Student: A methionine on a helix of our target, the human RNA-binding ubiquitin ligase MEX3C, lies against the framework of a nanobody rather than just its binding loops.
The target sequence: MGHHHHHHMSPNLPGQTTVQVRVPYRVVGLVVGPKGATIKRIQQQTHTYIVTPSRDKEPVFEVTGMPENVDRAREEIEMHIAMRTG
The starting nanobody: QVQLVESGGGLVQAGGSLRLSCAASGRTFSITFMGWFRQAPGKEREFVAAIKWSRGRTYYADSVKGRFTISRDNAKNTVYLQMNSLKPEDTAVYYCAAVNLSRDSSGDMIIEKYWGQGTQVTVSS

Backbone model:
């Protein structure tokens, strides 16, 4: 499987892609969820690997997987933000 | 810029069914999600269901999975909530919501959210 988000990045497996999902800085915690539960659920449900941004970095989640699954994960992140803000 | 009108609420006995509708008008071409929330007296508004407008993927709160179905009619700019096997705990004001989610030239997310006035659903035991 892939590497931890701090130090190691694996090359994608054949057919996989990596997409960056930029979010407002203030909602990074919302997307991650308590003890990372929200982002872990999204990974499991979409069969993707997601690297969470560090506090001092750009608020970008890196999503790796098959293209259809990556699109589903991006949509889950966006839906979660859209429905829980405002 | 987007106006939402809910309909279909009412009084129903436990075990019964209702179908809510929400028609969107105005600048509707940019809507990305539509959905339903509900608020019971003394409680916070809670998420019920949502649909991605372009692809139709649906999302449900655990408390309504298997009982409620969200669907859409793109031609009418309308979303529906079919509520089956209703319980007294489903009693609430149901609100339609529409979200325009876009990104500016820097890639920063822009979120615009619109609410209807709500429709009352009362489920008697």
């Amino acid at each position: 499987m892939g590497h931890h988000h701090h130090h190691h990045m694996s090359p994608n497996l054949p057919g996989q892609t990596t997409v960056q999902v930029r979010v407002p800085y203030r909602v990074v915690g919302l997307v991650v969820g308590p003890k990372g539960a929200t982002i872990k659920r999204i990974q499991q449900q979409t069969h993707t690997y997601i690297v969470t941004p560090s506090r001092d970095k750009e608020p970008v989640f890196e999503v790796t997987g098959m293209p259809e699954n990556v699109d589903r994960a991006r949509e889950e992140i966006e839906m979660h933000i859209a429905m829980r803000t405002g | 810029q987007v106006q939402l009108v809910e309909s279909g609420g009412g009084l129903v006995q436990a075990g019964g069914s209702l179908r809510l509708s929400c028609a969107a008008s105005g600048r509707t071409f940019s809507i990305t999600f539509m959905g339903w929330f509900r608020q019971a007296p003394g409680k916070e508004r809670e998420f019920v269901a949502a649909i991605k407008w372009s692809r139709g993927r649906t999302y449900y709160a655990d408390s309504v999975k298997g009982r409620f179905t969200i669907s859409r009619d793109n031609a009418k700019n309308t979303v529906y909530l079919q509520m089956n096997s209703l319980k007294p705990e489903d009693t609430a004001v149901y609100y339609c919501a529409a979200v325009n989610l876009s990104r500016d030239s820097s890639g920063d997310m822009i979120i615009e959210k619109y609410w209807g006035q709500g429709t009352q659903v009362t489920v008697s035991s």

Tutor: That is the target's Met83, numbering sequentially along each chain rather than by an antibody scheme. It meets the nanobody's Phe37, Phe47 and Ala50. All structures and binding effects here are model predictions, so experiments might disagree. Each round mutates the baseline, the best nanobody so far.

Student: The first round is Y59R, in CDR2. Tyr59 hydrogen-bonds to the target's Glu75 and rests on Glu76 and Met79. What happens?

Tutor: It ranks about level, so the baseline stays. Arginine keeps Met79 and forms a salt bridge with Glu76, but approaches the target's Arg41, so gains and costs may cancel.

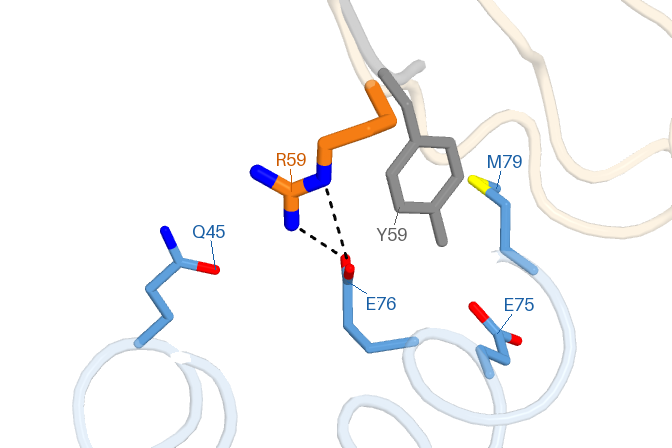
Y59R near the target's Glu75, Glu76 and Met79, with the old side chain gray, the new one orange and target residues blue. In every panel, a dashed line is a polar contact in that particular model; only those that persist from model to model count as bonds in the text.

Student: In CDR3, Leu101 leans on the target's Glu78. What about L101F?

Tutor: That comes out behind in the prediction. The ring still touches Glu78, but the nanobody's Phe33 loses the target's Met83. Perhaps the extra bulk shifts the fit.

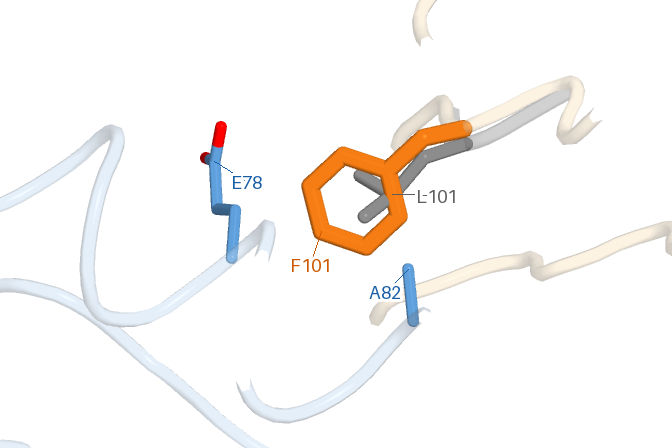
L101F beside the target's Glu78 and Ala82.

Student: And L101G, removing that same side chain from Glu78?

Tutor: It ranks far worse, and no reliable binding arrangement emerges. Glycine offers no packing surface and may loosen the loop.

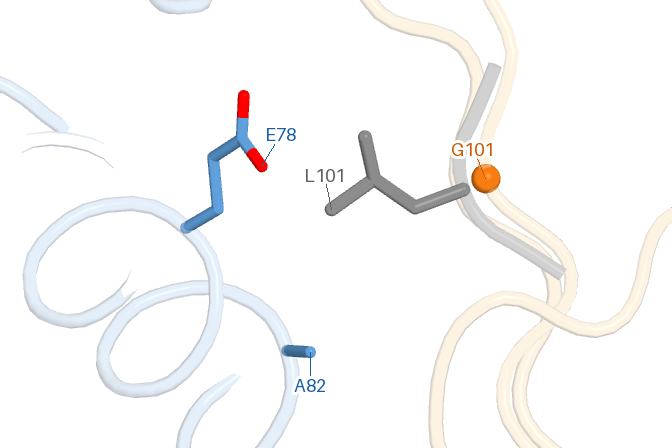
L101G with the target's Glu78 and Ala82.

Student: Next come F33L and M109E. Phe33, in CDR1, covers the target's Glu75, Glu78, Met79, Ala82 and Met83, while Met109, in CDR3, touches Pro24 and Ile81.

Tutor: The pair underperforms badly in silico, leaving the complex uncertain. Shrinking a central ring or putting charge against a nonpolar patch could each be responsible.

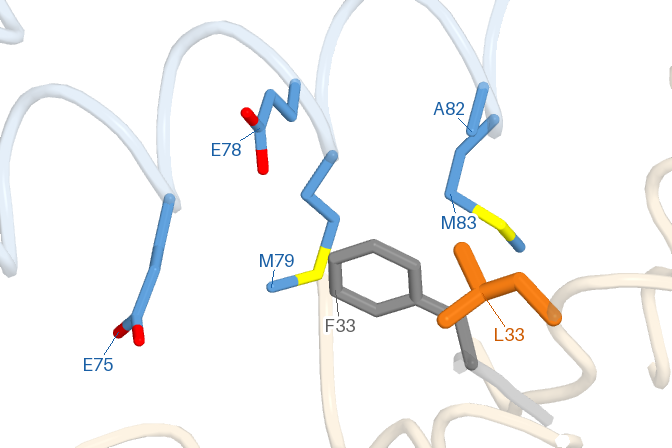
F33L among the target's Glu75, Glu78, Met79, Ala82 and Met83.

Student: How about Y59P with I111K? Tyr59 has its Glu75 hydrogen bond, and Ile111, in CDR3, only grazes the target's Ile81 and Thr85.

Tutor: Together they rank worse. Lys111 reaches the target's Ala82 and hydrogen-bonds to Thr85 and Gly86, but Pro59 retains only Met79. Proline's lost contacts may outweigh those additions, though neither mutation is tested alone.

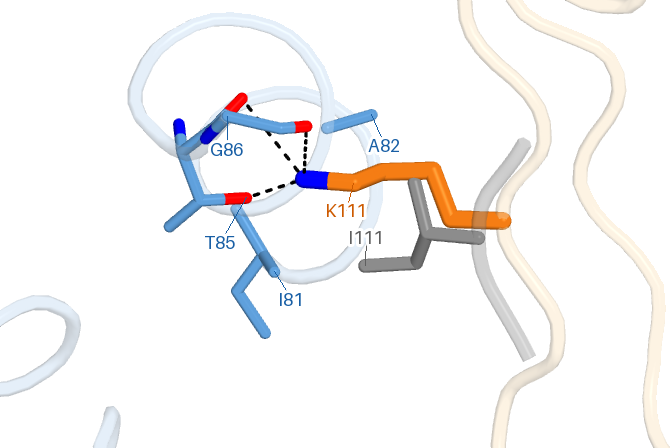
I111K near the target's Ile81, Ala82, Thr85 and Gly86.

Student: Ser106, in CDR3, just brushes the target's Arg22. What does S106R do?

Tutor: The prediction puts it neither ahead nor behind. Arginine also makes only glancing contact there, so it probably faces mostly solvent.

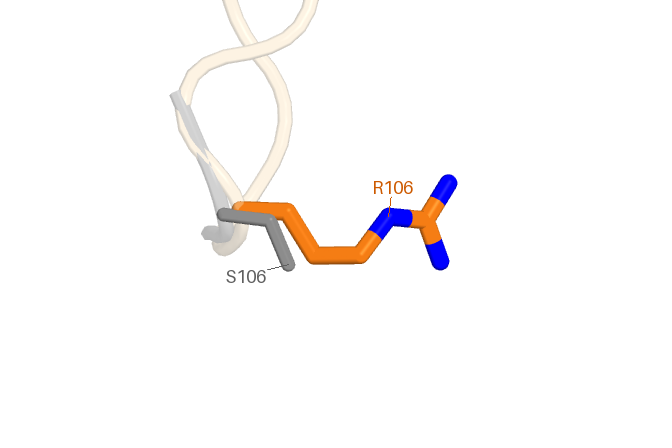
S106R, with no target residue close enough to draw.

Student: And S106T, at that same fringe by Arg22?

Tutor: It performs about the same in silico. Threonine has no lasting target contact, and the baseline keeps its serine.

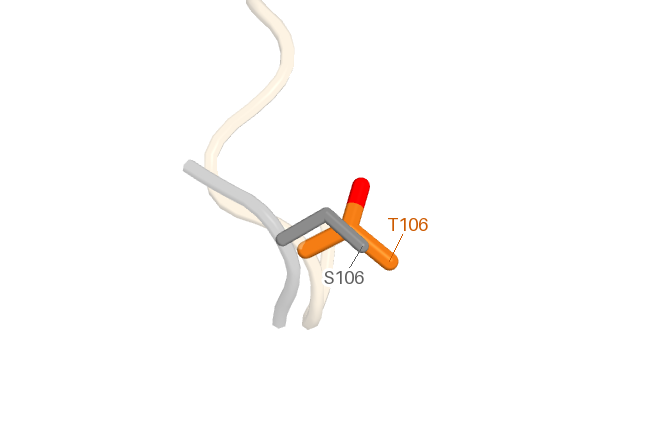
S106T, with no target residue near enough to show.

Student: Now Y59N with R103V. Tyr59 lies along the helix, and Arg103, in CDR3, forms a salt bridge with the target's Glu78 and a hydrogen bond to the Arg22 backbone.

Tutor: This design comes out far behind in the prediction. Asn59 hydrogen-bonds to Glu76 and keeps Met79, but Val103 loses touch with the target. Valine is likely too short, although the asparagine may share the blame.

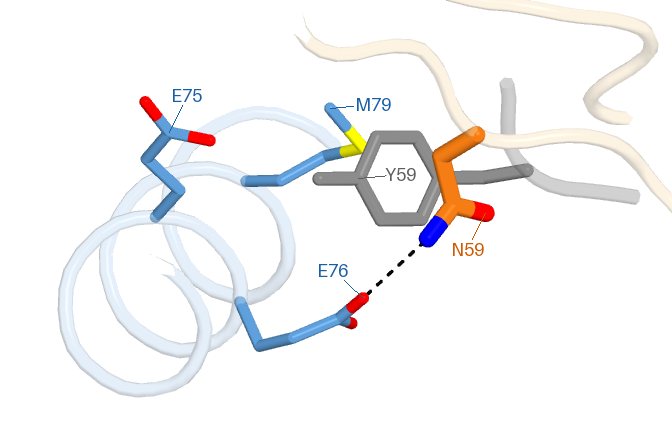
Y59N near the target's Glu75, Glu76 and Met79.

Student: What if L101D replaces the leucine resting on the target's Glu78?

Tutor: It ranks worse. Aspartate puts a negative charge next to that glutamate, so repulsion plausibly replaces packing.

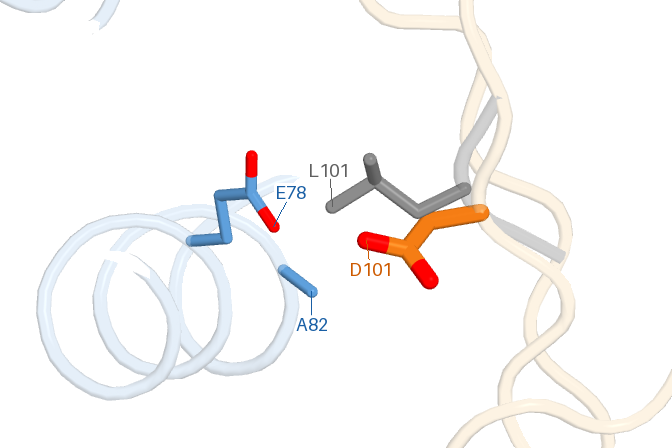
L101D beside the target's Glu78 and Ala82.

Student: Then L101I with R103Y, changing the leucine on the target's Glu78 and the arginine linking Glu78 and Arg22?

Tutor: They outperform the baseline in silico and are carried forward. Ile101 still rests on Glu78, Tyr103 hydrogen-bonds to it, and the nanobody's Met109 gains the target's Val23. CDR3 may sit more snugly, but this round cannot divide the credit.

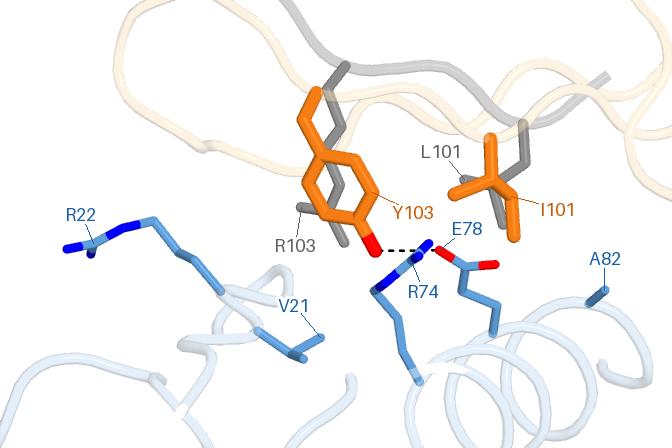
R103Y and L101I with the target's Val21, Arg22, Arg74, Glu78 and Ala82.

Student: Asp108, in CDR3, lies against the target's Arg22 and forms a salt bridge with it. How does D108N fare?

Tutor: It comes out ahead in the prediction and joins the baseline. Asparagine keeps the packing without the salt bridge. The contacts don't explain the gain, though shedding negative charge might suit this acidic site.

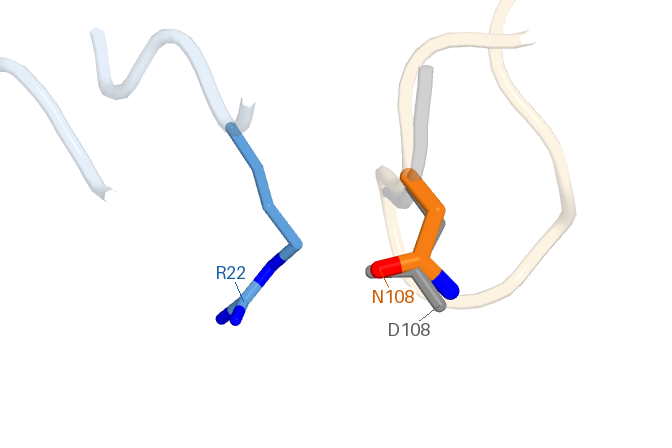
D108N beside the target's Arg22.

Student: What about S30I with I101L? Ser30, in CDR1, has no regular target contact, and Ile101 touches Glu78.

Tutor: That ranks worse. Ile30 stays clear of the target and Leu101 keeps Glu78, but the nanobody's Met109 loses a backbone hydrogen bond with the target's Arg22. CDR3 may have shifted.

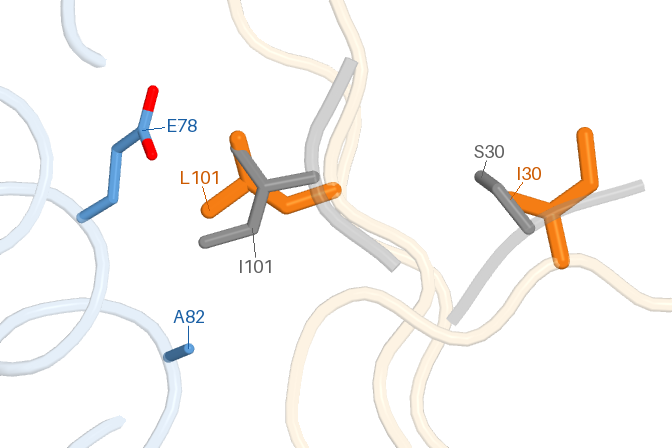
I101L and S30I, with the target's Glu78 and Ala82.

Student: And I101F with Y103R, where isoleucine presses on the target's Glu78 and tyrosine hydrogen-bonds to it?

Tutor: In silico, they underperform by a wide margin. Phe101 touches Glu78 and Arg103 regains its earlier bonds, yet the nanobody's Asn108 and Met109 lose their holds on Arg22. Phenylalanine already fared poorly alone, so arginine's share is unclear.

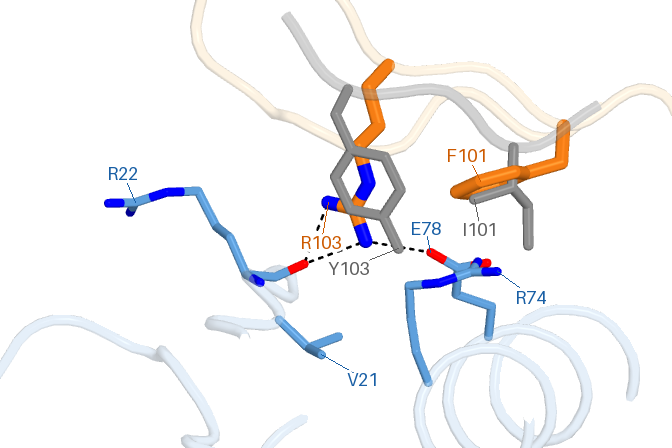
Y103R and I101F near the target's Val21, Arg22, Arg74 and Glu78.

Student: Next is S30I with K52R. Ser30 is off the interface, while Lys52, in CDR2, lies against the target's Glu75 in a salt bridge.

Tutor: The pair ranks better and becomes the baseline. Arg52 bridges Glu75 and Glu78 and touches Met79, despite nearing the target's Arg74. Its broad charged group is the likelier cause, since Ile30 makes no contact, but neither is isolated.

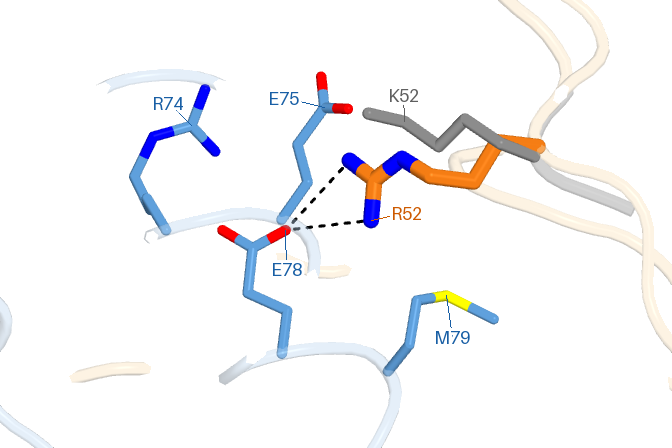
K52R among the target's Arg74, Glu75, Glu78 and Met79.

Student: Tyr59 now hydrogen-bonds to the target's Glu76 and also covers Met79 and Met83. What does Y59V do?

Tutor: It comes out behind in the prediction. Valine keeps the methionines but loses Glu76, suggesting this position needs polar reach as well as packing.

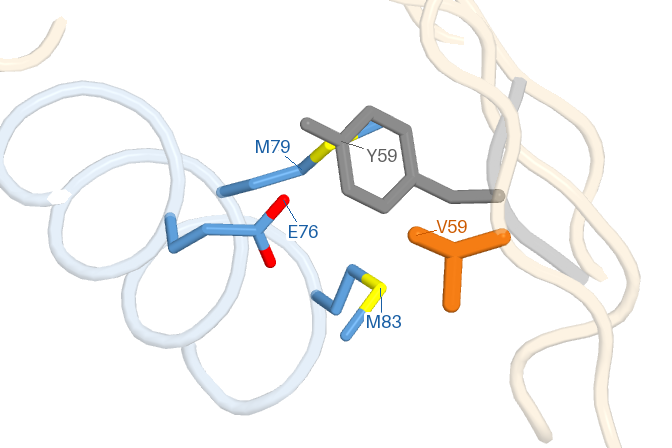
Y59V near the target's Glu76, Met79 and Met83.

Student: How about R52N with N108D? Arg52 spans the target's Glu75 and Glu78, and Asn108 rests on Arg22.

Tutor: They rank far worse. Asn52 reaches only Glu75, with a hydrogen bond, while Asp108 restores the Arg22 salt bridge. Aspartate already trailed asparagine there, and losing arginine's charge and length probably deepens the drop.

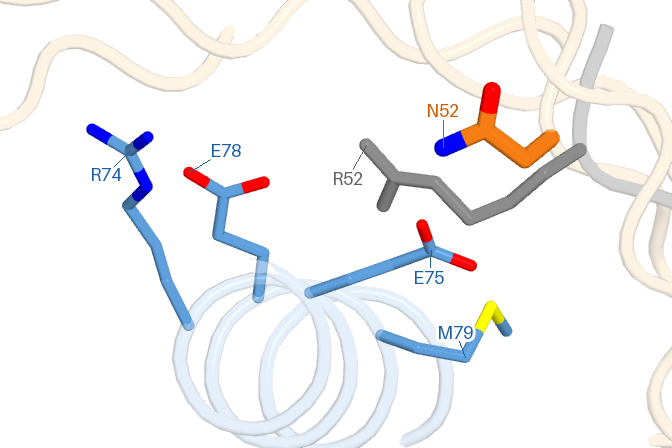
R52N with the target's Arg74, Glu75, Glu78 and Met79.

Student: And I101L alone, swapping the isoleucine on the target's Glu78?

Tutor: It underperforms in silico. Leucine keeps Glu78, but the backbone bond between the nanobody's Met109 and the target's Arg22 disappears again. Isoleucine, branching closer to the backbone, may brace the loop better.

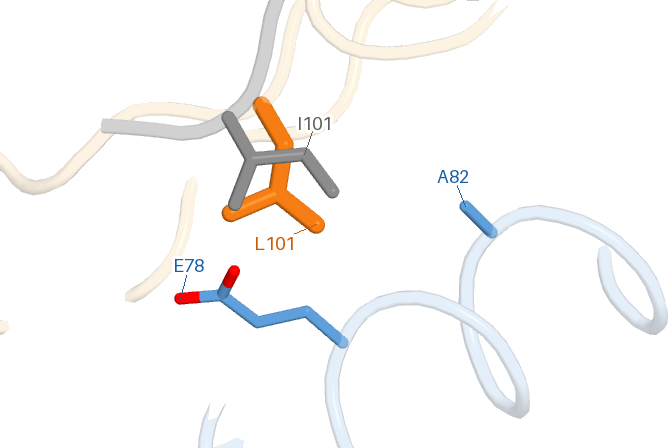
I101L next to the target's Glu78 and Ala82.

Student: What of R55E with Y59H? Arg55, in CDR2, forms salt bridges with the target's Asp71 and Glu75, and Tyr59 contacts Glu76, Met79 and Met83.

Tutor: The combination ranks worse. His59 hydrogen-bonds to Glu75 and Glu76 but loses Met83, and Glu55 faces Asp71 with like charge. The charge reversal is the natural suspect, though histidine may contribute.

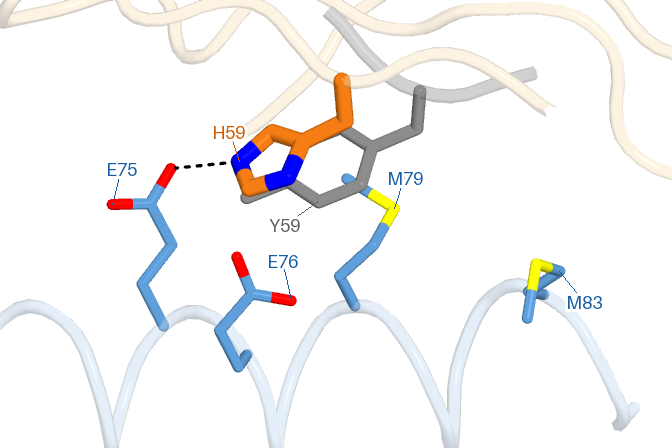
Y59H among the target's Glu75, Glu76, Met79 and Met83.

Student: Which design is best overall?

Tutor: The one carrying S30I, K52R, L101I, R103Y and D108N, which ranks far better than the start and has a confidently predicted interface.
Its sequence: QVQLVESGGGLVQAGGSLRLSCAASGRTFIITFMGWFRQAPGKEREFVAAIRWSRGRTYYADSVKGRFTISRDNAKNTVYLQMNSLKPEDTAVYYCAAVNISYDSSGNMIIEKYWGQGTQVTVSS

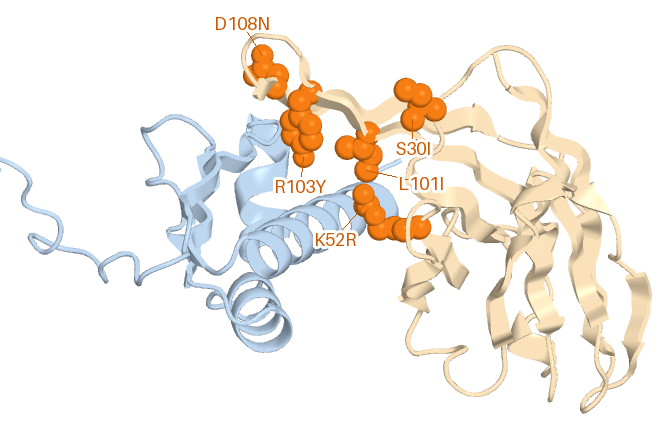
The final complex, with the target pale blue, the nanobody pale orange and side chains that differ from the start as orange spheres.

Student: So what does this target want from a binder?

Tutor: The predictions favor long, positive side chains along its acidic helix, with the nanobody's Arg52, Arg55 and Arg57 meeting Asp71, Glu75, Glu76 and Glu78. The target's Met79, Ala82 and Met83 take aromatic cover from Phe33, Phe37, Phe47 and Tyr59, and position 59 also seems to need a polar tip.

In CDR3, they favor isoleucine at 101, paired with tyrosine at 103, against the target's Glu78, and neutral asparagine at 108 against Arg22. The nanobody's Met109 covers the target's Val23, Pro24 and Ile81 and pairs with the Arg22 backbone, while Lys113 caps the helix end. Position 106 appears to matter little.

Avoid glycine, phenylalanine or aspartate at 101, and valine at 59. Be wary of acidic residues at 55, 108 and 109 and of shorter side chains at 33, 52 and 103, though most of that evidence comes from paired mutations.